# Antibody substitutions against Regulator of nucleoside diphosphate kinase

The surface this antibody covers on Regulator of nucleoside diphosphate kinase combines strands bearing charged side chains, a nonpolar patch rich in proline and valine, and a glycine-rich turn. All structures and binding effects described here come from computation, not measurement.

Target: MPPSILVSSHDLARLEAMLESSALNNHPAAAALADELGRARVVPPDQIPGDVVTMHSRIECEDELHGERHTLTLVYPHEADVQHSRISVLAPVGTALLGLSVGQSIDWRAPGGRDLRLRVTAVHDQPEAAGDFRR

Starting antibody Fv: VH: QVQLQESGPGLVKPSQTLSLTCSFSGFSLSPNSVAVGWIRQPSGKGLEWLAHIYFDDDKWYNPSLKSRLTISKDTSKNQVSLKITSVTAADTAVYFCARIQSLGLPFLSWGQGTLVTVSS VL: DIQMTQSTSSLSASVGDRVTITCRASQSVRPYLNWYQQKPGKAVKLLIYWLSDLFSGVPSRFSGSGSGTDYTLTISSLQQEDFATYFCQQEYSEVLTFGQGTKLEIK

Co-folded model of the target and the binder:
């Protein structure tokens, strides 16, 4: 039922190494992310489309139900900084956005019970689009 | 820099309506700074969420108090107001306002609080 | 409503101690469990959000964890400035609820 996600082989390798860490044992988001990665279509970093949300991409999304607008950069957990819109891939919204393309939407229940339908409206600063395949 | 400041009457008599105003700066209620809410703390006790209001005027109330609460906003003044009707001594508390940024993040920034005493 | 219970109302410890503050929910709320710090005369501060994420500027000696209905805030090496009251809070449900608070007193 959820849309298939697209993940670079570089991001997959780093994410899988992260998920094998003992520090993430019993972390609720780690299991959800592992399931998403298990269903992902994997491509080489130089072949990932520029409109796909990858690790370290800066993205814009819009909630189609309420008109909320968000700009965030998807990062690894140790890089998280919510005041600068750097959102961990293990945060619930981060897991939901990884690997989506511009124009795709996902239903997401925000904390406090507010239901959103988040549409990816732009992907900026994607490392792969700038030729940075090692990040 | 984000700042929130509560103002209220200090002293209110039982059965009257308590009116509170949160004035804030460093943000406005908008699609990117989505809500402001109210939390209270009776002396020596825990925190109790009262209500919050979103930029699109969506309003959420603590159901145990909902019949007595009214939350409203004035976006042009950067203000959110709360009214509590039919107050009793149980409504004596420090009242805080706090902001919810985006994506349902928790209460990120709080005011210093204002004490309201309900006494005859 | 989801009830949040902090069974310890007051806890004494010395600078340098490892301190654990517990919070139990009437049902699972993970990952939507937050921790706040309140010092007398000061604004309430967010410490940890979404179970285990540190808010910006919070020292790394603070950590959060939990599974099922049991959640903990840990201070790995207590400092003088950590004297405060600590509250857990859930945002899993539409009705936001806090624990009663645990006052941490420095011996």
């Amino acid at each position: 039922m959820p849309p298939s996600i697209l993940v670079s082989s570089h991001d997959l390798a780093r994410l899988e190494a992260m998920l094998e860490s003992s520090a993430l044992n019993n972390h609720p988001a780690a299991a959800a992310l592992a399931d998403e990665l298990g269903r992902a279509r994997v491509v080489p970093p130089d072949q990932i489309p520029g409109d796909v949300v990858t690790m370290h991409s800066r993205i814009e999304c819009e909630d189609e139900l309420h008109g909320e607008r968000h700009t965030l950069t998807l990062v690894y957990p140790h890089e998280a900084d919510v005041q600068h819109s750097r959102i961990s891939v293990l945060a619930p919204v981060g897991t939901a956005l990884l690997g989506l393309s511009v124009g795709q939407s996902i239903d997401w229940r925000a904390p406090g019970g507010r239901d959103l339908r988040l549409r990816v409206t732009a992907v900026h600063d994607q490392p792969e689009a700038a030729g940075d395949f090692r990040r | 820099q984000v700042q929130l400041q509560e103002s209220g009457p200090g002293l209110v008599k039982p059965s009257q309506t308590l009116s509170l105003t949160c004035s804030f700066s460093g943000f406005s209620l908008s699609p990117n700074s989505v809500a402001v809410g109210w939390i209270r703390q009776p002396s020596g006790k825990g925190l109790e969420w009262l209500a919050h209001i979103y930029f699109d005027d969506d309003k959420w109330y603590n159901p145990s108090l909902k019949s007595r609460l009214t939350i409203s906003k004035d976006t042009s003044k950067n203000q959110v107001s709360l009214k509590i009707t039919s107050v009793t001594a149980a409504d004596t508390a420090v009242y805080f306002c706090a902001r919810i940024q985006s994506l349902g993040l928790p209460f990120l920034s709080w005011g210093q609080g204002t004490l309201v005493t309900v006494s005859s | 409503d989801i009830q949040m219970t902090q069974s310890t109302s007051s806890l004494s410890a010395s600078v340098g101690d490892r301190v654990t503050i517990t919070c139990r929910a009437s049902q699972s709320v993970r990952p939507y469990l937050n921790w706040y710090q309140q010092k007398p005369g000061k604004a309430v501060k967010l410490l940890i959000y979404w179970l285990s994420d540190l808010f910006s500027g919070v020292p790394s000696r603070f950590s959060g964890s939990g599974s099922g209905t049991d959640y903990t805030l840990t201070i790995s090496s207590l400092q003088q400035e950590d004297f405060a009251t600590y509250f857990c809070q859930q945002e899993y449900s539409e009705v936001l609820t806090f624990g009663q608070g645990t006052k941490l007193e420095i011996k």

Numbering is sequential along each chain. Binder residues carry the label VH or VL, and all others belong to the target. Each candidate is built on the running best, initially the starting antibody, and compared with it.

## The strands and the proline patch

Claim: VH Val34 to Arg makes a better binder. Agree or disagree?

Result: Disagree; predicted binding is worse. Valine rests against target Glu68, while arginine forms a salt bridge with it but also approaches the positive Arg114. Repulsion, along with lost hydrogen bonds to Arg69 and Asp81, may outweigh the new bridge.

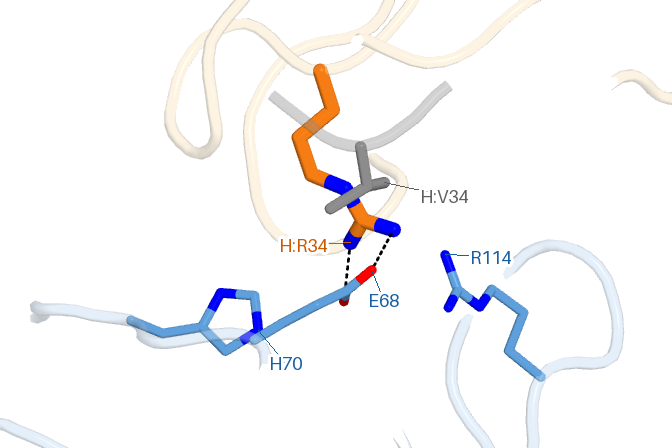
VH Val34 to Arg, with the old side chain gray, the new one orange, and target Glu68, His70 and Arg114 blue. Dashes in these pictures mark polar contacts in a single prediction; the text goes by what most predictions agree on, which may be fewer bonds.

Do VH Ser102 to Thr and VL Pro31 to Ala together improve, impair or maintain binding?

Result: They greatly improve predicted binding, giving a new running best. VH Thr102 gives up serine's hydrogen bond to target His70, and VL Ala31 loses proline's contact with Pro92. Elsewhere, VH Asp56 gains a hydrogen bond to His66, VL Tyr49 gains one to the Val82 backbone, and VH Trp60 meets Gly113. The benefit may come from a resettled interface, since the local contacts do not explain it.

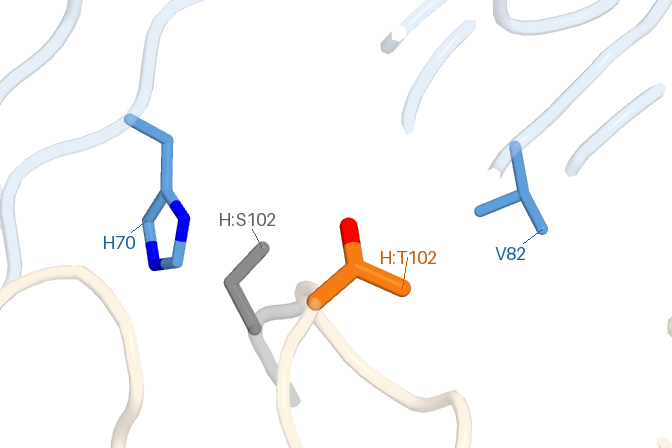
VH Ser102 to Thr, with target His70 and Val82.

With VL Arg30 to Gly and VL Ala31 to Pro, is binding tightened or loosened?

Result: Seemingly neither, as modelled, so the pair is dropped. Glycine, like arginine, only grazes target Pro28, while proline sits against it. That proline returns without evident cost hints that VH Thr102 drives the preceding gain.

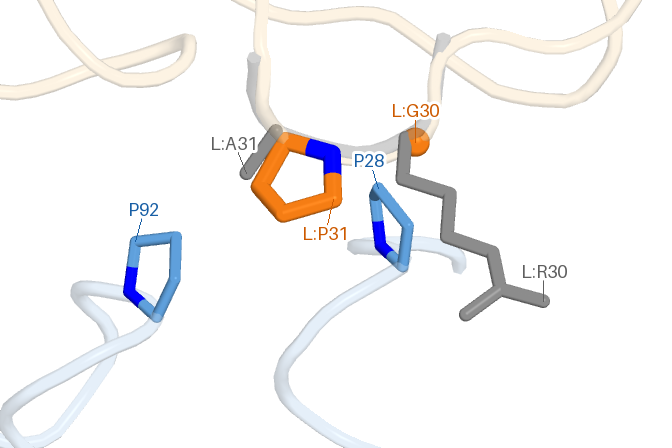
VL Arg30 to Gly and VL Ala31 to Pro, with target Pro28 and Pro92.

## The glycine turn, Arg69 and Val82

Claim: combining VH Gln101 to Phe, VL Arg30 to Gly, VL Glu91 to Thr and VL Tyr92 to Glu beats the running best. Agree or disagree?

Result: Agree; predicted binding is better, and all four carry forward. Where glutamine has no stable partner, VH Phe101 lies against the nonpolar target Val82 and Ile87. VL Thr91 leaves Pro111 but keeps a backbone hydrogen bond to Gly112, and VL Glu92 adds one that tyrosine lacks. VL Gly30 stays marginal. This candidate alone cannot apportion the credit.

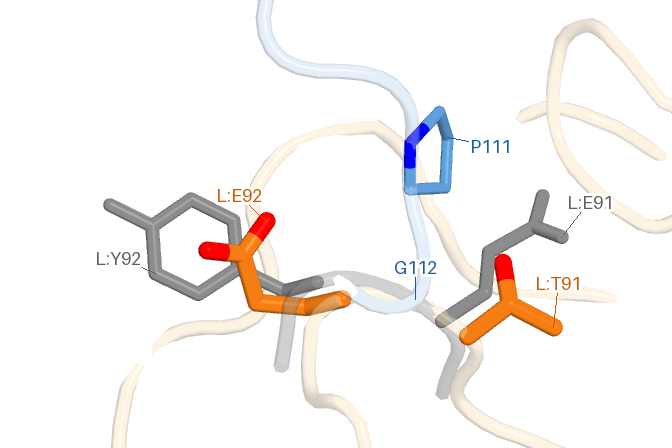
VL Glu91 to Thr and VL Tyr92 to Glu, with target Pro111 and Gly112.

Would you expect VH Pro31 to Thr to improve, impair or maintain binding?

Result: It is predicted to maintain binding and is not kept. Proline's backbone hydrogen bond to target Arg69 disappears with nothing lasting in its place, suggesting that the bond is dispensable.

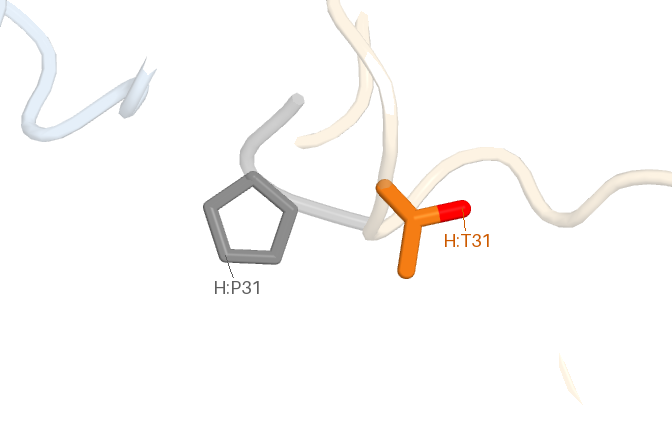
VH Pro31 to Thr, with the old binder laid onto the new pose and no target residue near enough to draw.

Does VH Pro106 to Met tighten or loosen binding?

Result: It tightens computed binding and joins the running best. Proline makes no persistent contact, and methionine only brushes target Val82. VL Trp50 gains contact with Val93, so the effect may be indirect, perhaps through a change in loop shape.

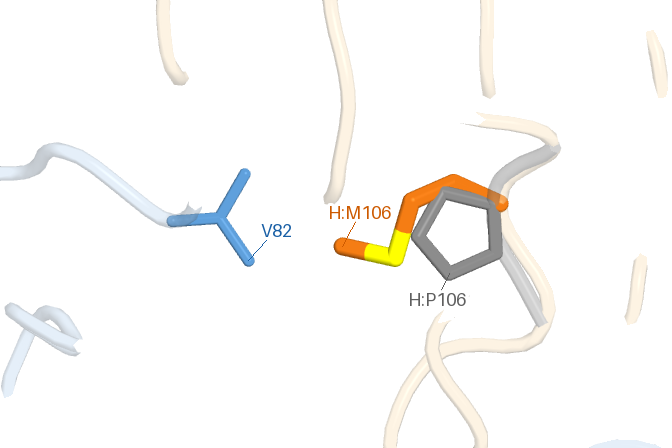
VH Pro106 to Met, with target Val82.

## Around Arg114, Glu68 and Pro111

Claim: VH Tyr54 to Met with VH Leu105 to Val gives a better binder. Agree or disagree?

Result: Disagree; modelled binding is weaker. Tyrosine lies against target Arg114, which methionine hardly reaches, and the salt bridge from VH Asp56 to Arg114 is lost. Valine preserves leucine's contact with Pro111. The missing ring is a plausible cause, though neither substitution is tested alone.

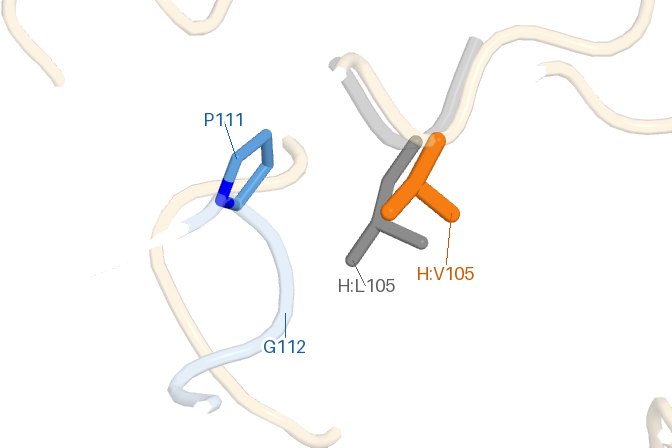
VH Leu105 to Val, with target Pro111 and Gly112.

Is binding improved, impaired or maintained by VH Pro31 to Thr plus VH Val34 to Leu?

Result: Likely maintained, according to the prediction, and the running best stands. Here threonine, like proline, touches and hydrogen-bonds to target Arg69. Leucine merely skims Glu68, adding little over a valine that now has no regular partner.

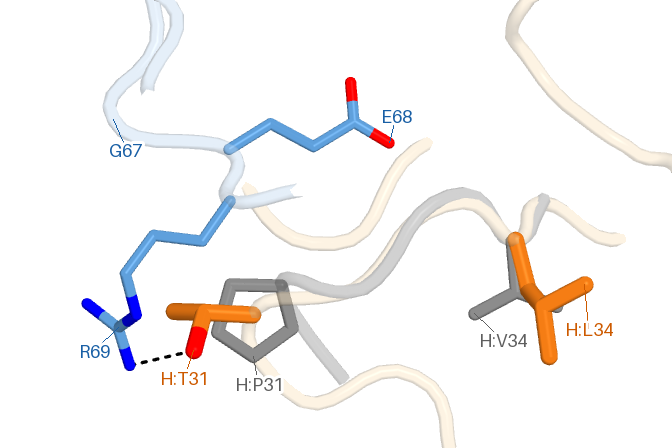
VH Pro31 to Thr and VH Val34 to Leu, with target Gly67, Glu68 and Arg69.

With VH Tyr54 to Asp, VH Phe101 to Met, VL Ser56 to Gln and VL Ser93 to His, is binding tightened or loosened?

Result: Loosened, by the look of the model. VH Asp54 trades packing against target Arg114 for a negative charge near Glu68, and VH Asp56 again loses its bridge. VH Met101 holds Val82 but not Ile87, VL Gln56 lacks serine's hydrogen bond to Asp81, and VL His93 remains peripheral. A new salt bridge from VL Glu92 to Arg109 apparently cannot offset the combined losses.

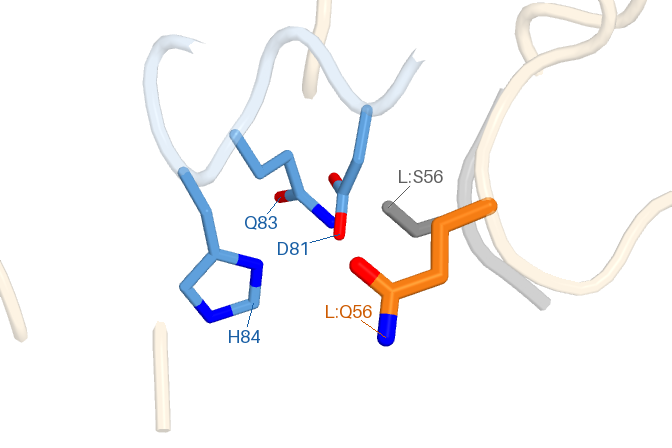
VL Ser56 to Gln, with target Asp81, Gln83 and His84.

Claim: VH Leu105 to Phe with VL Thr91 to Phe outperforms the running best. Agree or disagree?

Result: Disagree; it is expected to bind worse. VH Phe105 meets target Gly112 and Gly113 instead of Pro111, while VL Phe91 reaches Pro111 and keeps its backbone bond to Gly112. Hydrogen bonds to His70 and Gln83 vanish elsewhere, suggesting that two bulky rings at this turn displace other contacts.

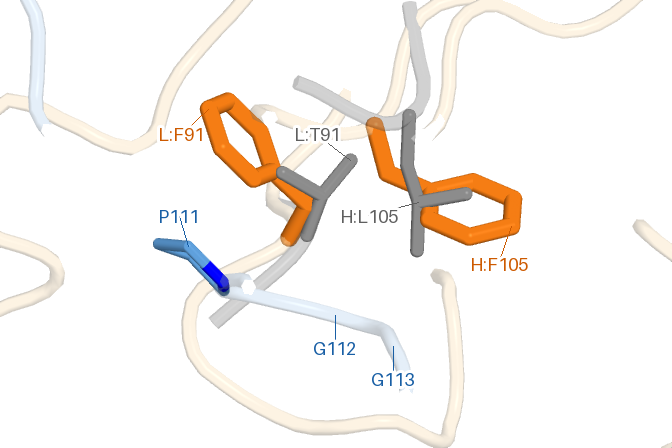
VH Leu105 to Phe and VL Thr91 to Phe, with target Pro111, Gly112 and Gly113.

## The His66 and Pro28 edges

Do VH Phe55 to His and VL Glu94 to Ser improve, impair or maintain binding?

Result: They maintain predicted binding, and neither is kept. Histidine retains contact with target Glu68 and exchanges packing at Gly67 for a hydrogen bond to the His66 backbone, perhaps balancing bonds lost elsewhere. Serine, like the glutamate it replaces, only grazes Gly112.

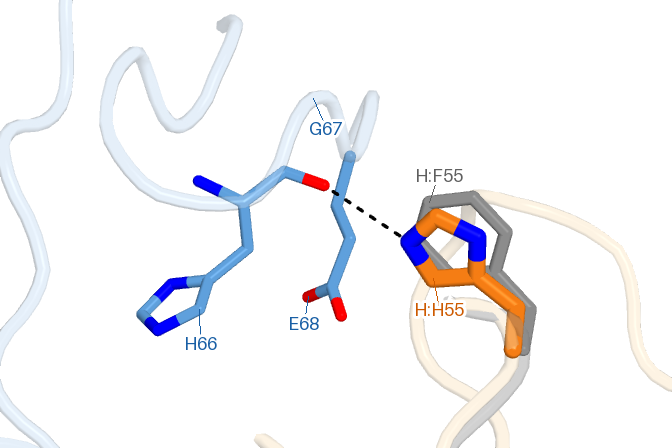
VH Phe55 to His, with target His66, Gly67 and Glu68.

With VH Asp56 to Asn, is binding tightened or loosened?

Result: Seemingly neither in the prediction, so aspartate stays. The neutral amide gives up the salt bridge to target Arg114 and hydrogen-bonds to the His66 backbone. Losing that bridge is therefore unlikely to explain by itself the setbacks involving VH Tyr54.

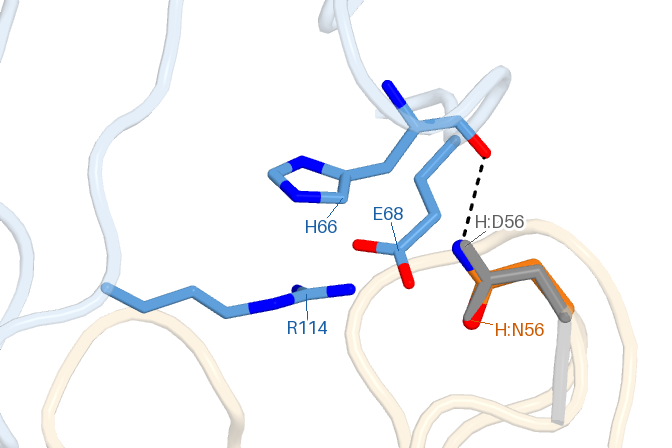
VH Asp56 to Asn, with target His66, Glu68 and Arg114.

Claim: VL Gly30 to Val makes a better binder. Agree or disagree?

Result: Disagree; computed binding is about equal, and glycine remains. Valine makes fuller contact with target Pro28, but extra packing at this edge seems to count for little.

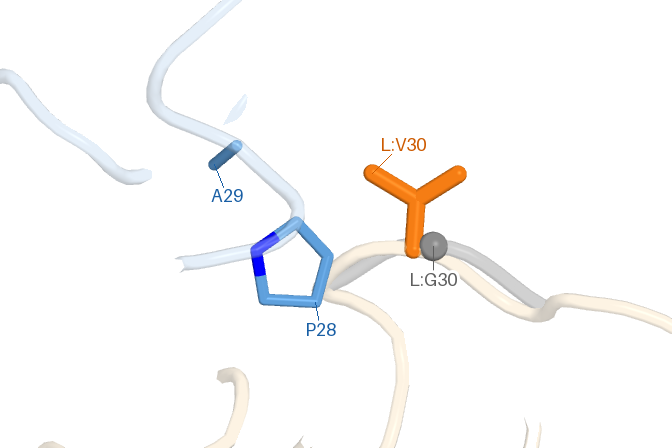
VL Gly30 to Val, with target Pro28 and Ala29.

## The Pro92 and Pro111 region and its flanks

Does VL Thr91 to Glu improve, impair or maintain binding?

Result: It likely impairs binding, as modelled. Glutamate keeps the backbone bond to target Gly112 and regains Pro111, yet other VL contacts with Pro92, Val93 and His27 disappear. This reversal isolates a benefit of threonine. Both glutamate and phenylalanine here press against Pro111, so larger side chains may disturb how VL sits.

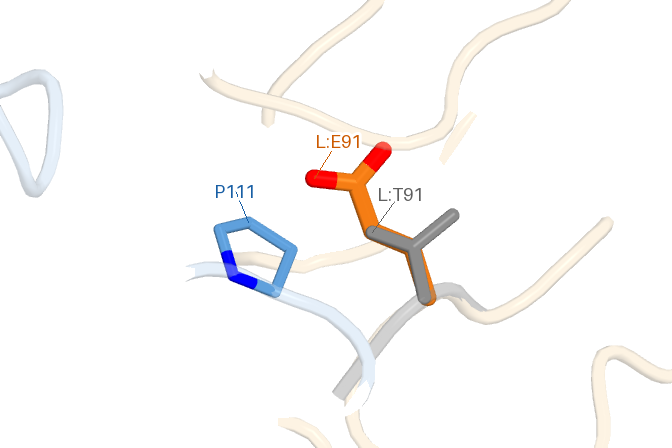
VL Thr91 to Glu, with target Pro111.

With VH Asn32 to Ser, VH Val34 to Leu, VH Trp60 to Tyr and VL Ala31 to Pro, is binding tightened or loosened?

Result: Neither is predicted, and the running best is unchanged. VH Ser32 stays at the fringe, VH Leu34 finds no stable partner, and VL Pro31 meets target Pro92 as alanine does. VH Tyr60 touches Arg114 more lightly than tryptophan, with no evident net cost.

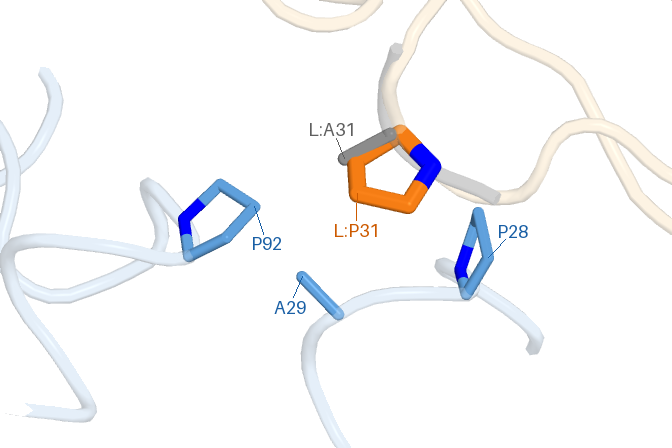
VL Ala31 to Pro, with target Pro28, Ala29 and Pro92.

Claim: VH Asn32 to Tyr with VL Tyr32 to Met beats the running best. Agree or disagree?

Result: Disagree; expected binding is similar, and neither carries forward. VH Tyr32 turns a glancing contact with target Arg69 into a fuller one. VL Met32 covers Pro92 and Pro111 as tyrosine does, although VL Ala31 leaves Pro92 and VL Glu92 loses its bond to Gly112. These changes may cancel.

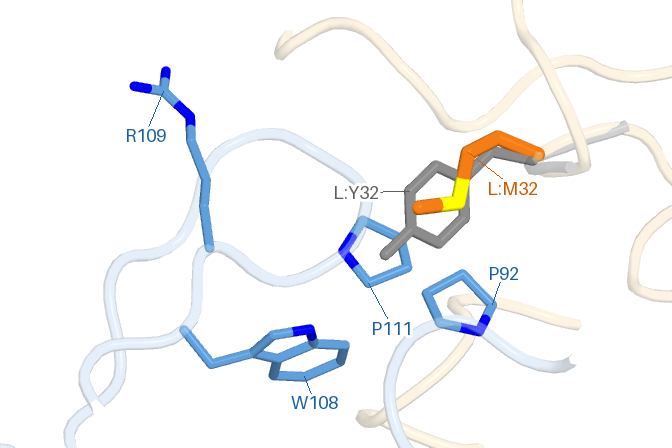
VL Tyr32 to Met, with target Pro92, Trp108, Arg109 and Pro111.

Would VL Glu92 to Tyr improve, impair or maintain binding?

Result: It is predicted to maintain binding, so glutamate is retained. Tyrosine loses the backbone hydrogen bond to target Gly112 and only brushes the turn, suggesting that this bond contributes little.

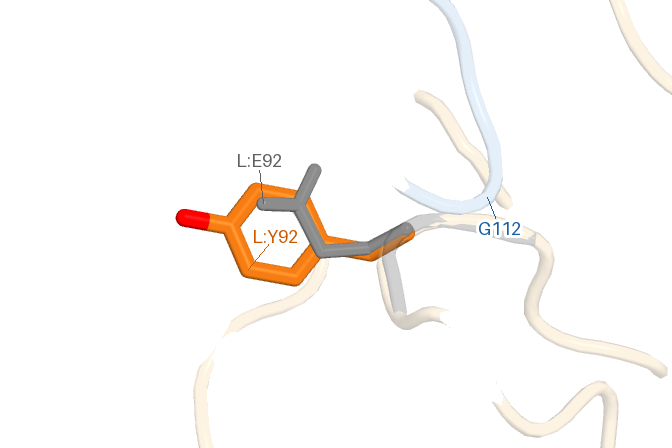
VL Glu92 to Tyr, with target Gly112.

## The whole interface

The overall best is the candidate that adds VH Pro106 to Met, and its predicted binding is far better than the starting antibody's. It also carries VH Gln101 to Phe, VH Ser102 to Thr, VL Arg30 to Gly, VL Pro31 to Ala, VL Glu91 to Thr and VL Tyr92 to Glu.

Final design: VH: QVQLQESGPGLVKPSQTLSLTCSFSGFSLSPNSVAVGWIRQPSGKGLEWLAHIYFDDDKWYNPSLKSRLTISKDTSKNQVSLKITSVTAADTAVYFCARIFTLGLMFLSWGQGTLVTVSS VL: DIQMTQSTSSLSASVGDRVTITCRASQSVGAYLNWYQQKPGKAVKLLIYWLSDLFSGVPSRFSGSGSGTDYTLTISSLQQEDFATYFCQQTESEVLTFGQGTKLEIK

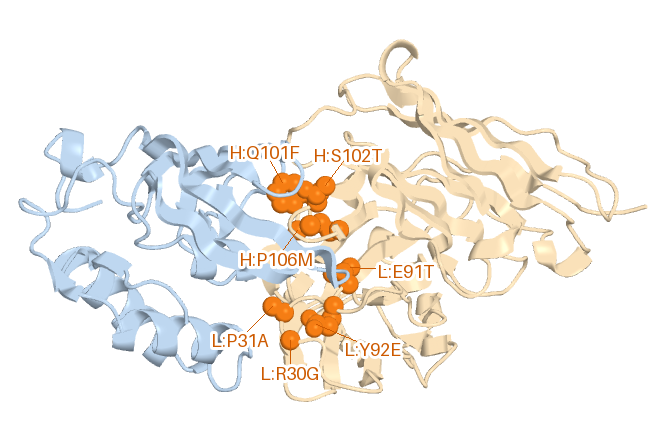
The final complex, with the target pale blue, the binder pale orange and side chains that differ from the start as orange spheres.

The predictions favor nonpolar coverage of the target's nonpolar surface: VH Phe101 on Val82 and Ile87, VH Leu103 on Val93 and Trp108, VH Leu105 on Pro111, and VL Trp50 around Pro92, though none is tested alone. They also favor methionine at VH 106, a compact threonine at VL 91, and probably threonine at VH 102, which hydrogen-bonds to Glu68 in the final model. Target Arg114 appears best served by the aromatic VH Tyr54, accompanied by VH Asp58 and either aspartate or asparagine at VH 56.

The predictions disfavor arginine at VH 34, glutamate at VL 91, combinations that remove VH Tyr54, and paired bulky rings at the glycine turn. New charges near Glu68 and Arg114 look risky, since what attracts one can repel the other. VH 31, VH 32, VL 30 and VL 92 appear tolerant of the side chains tried, and an added contact there need not improve predicted binding.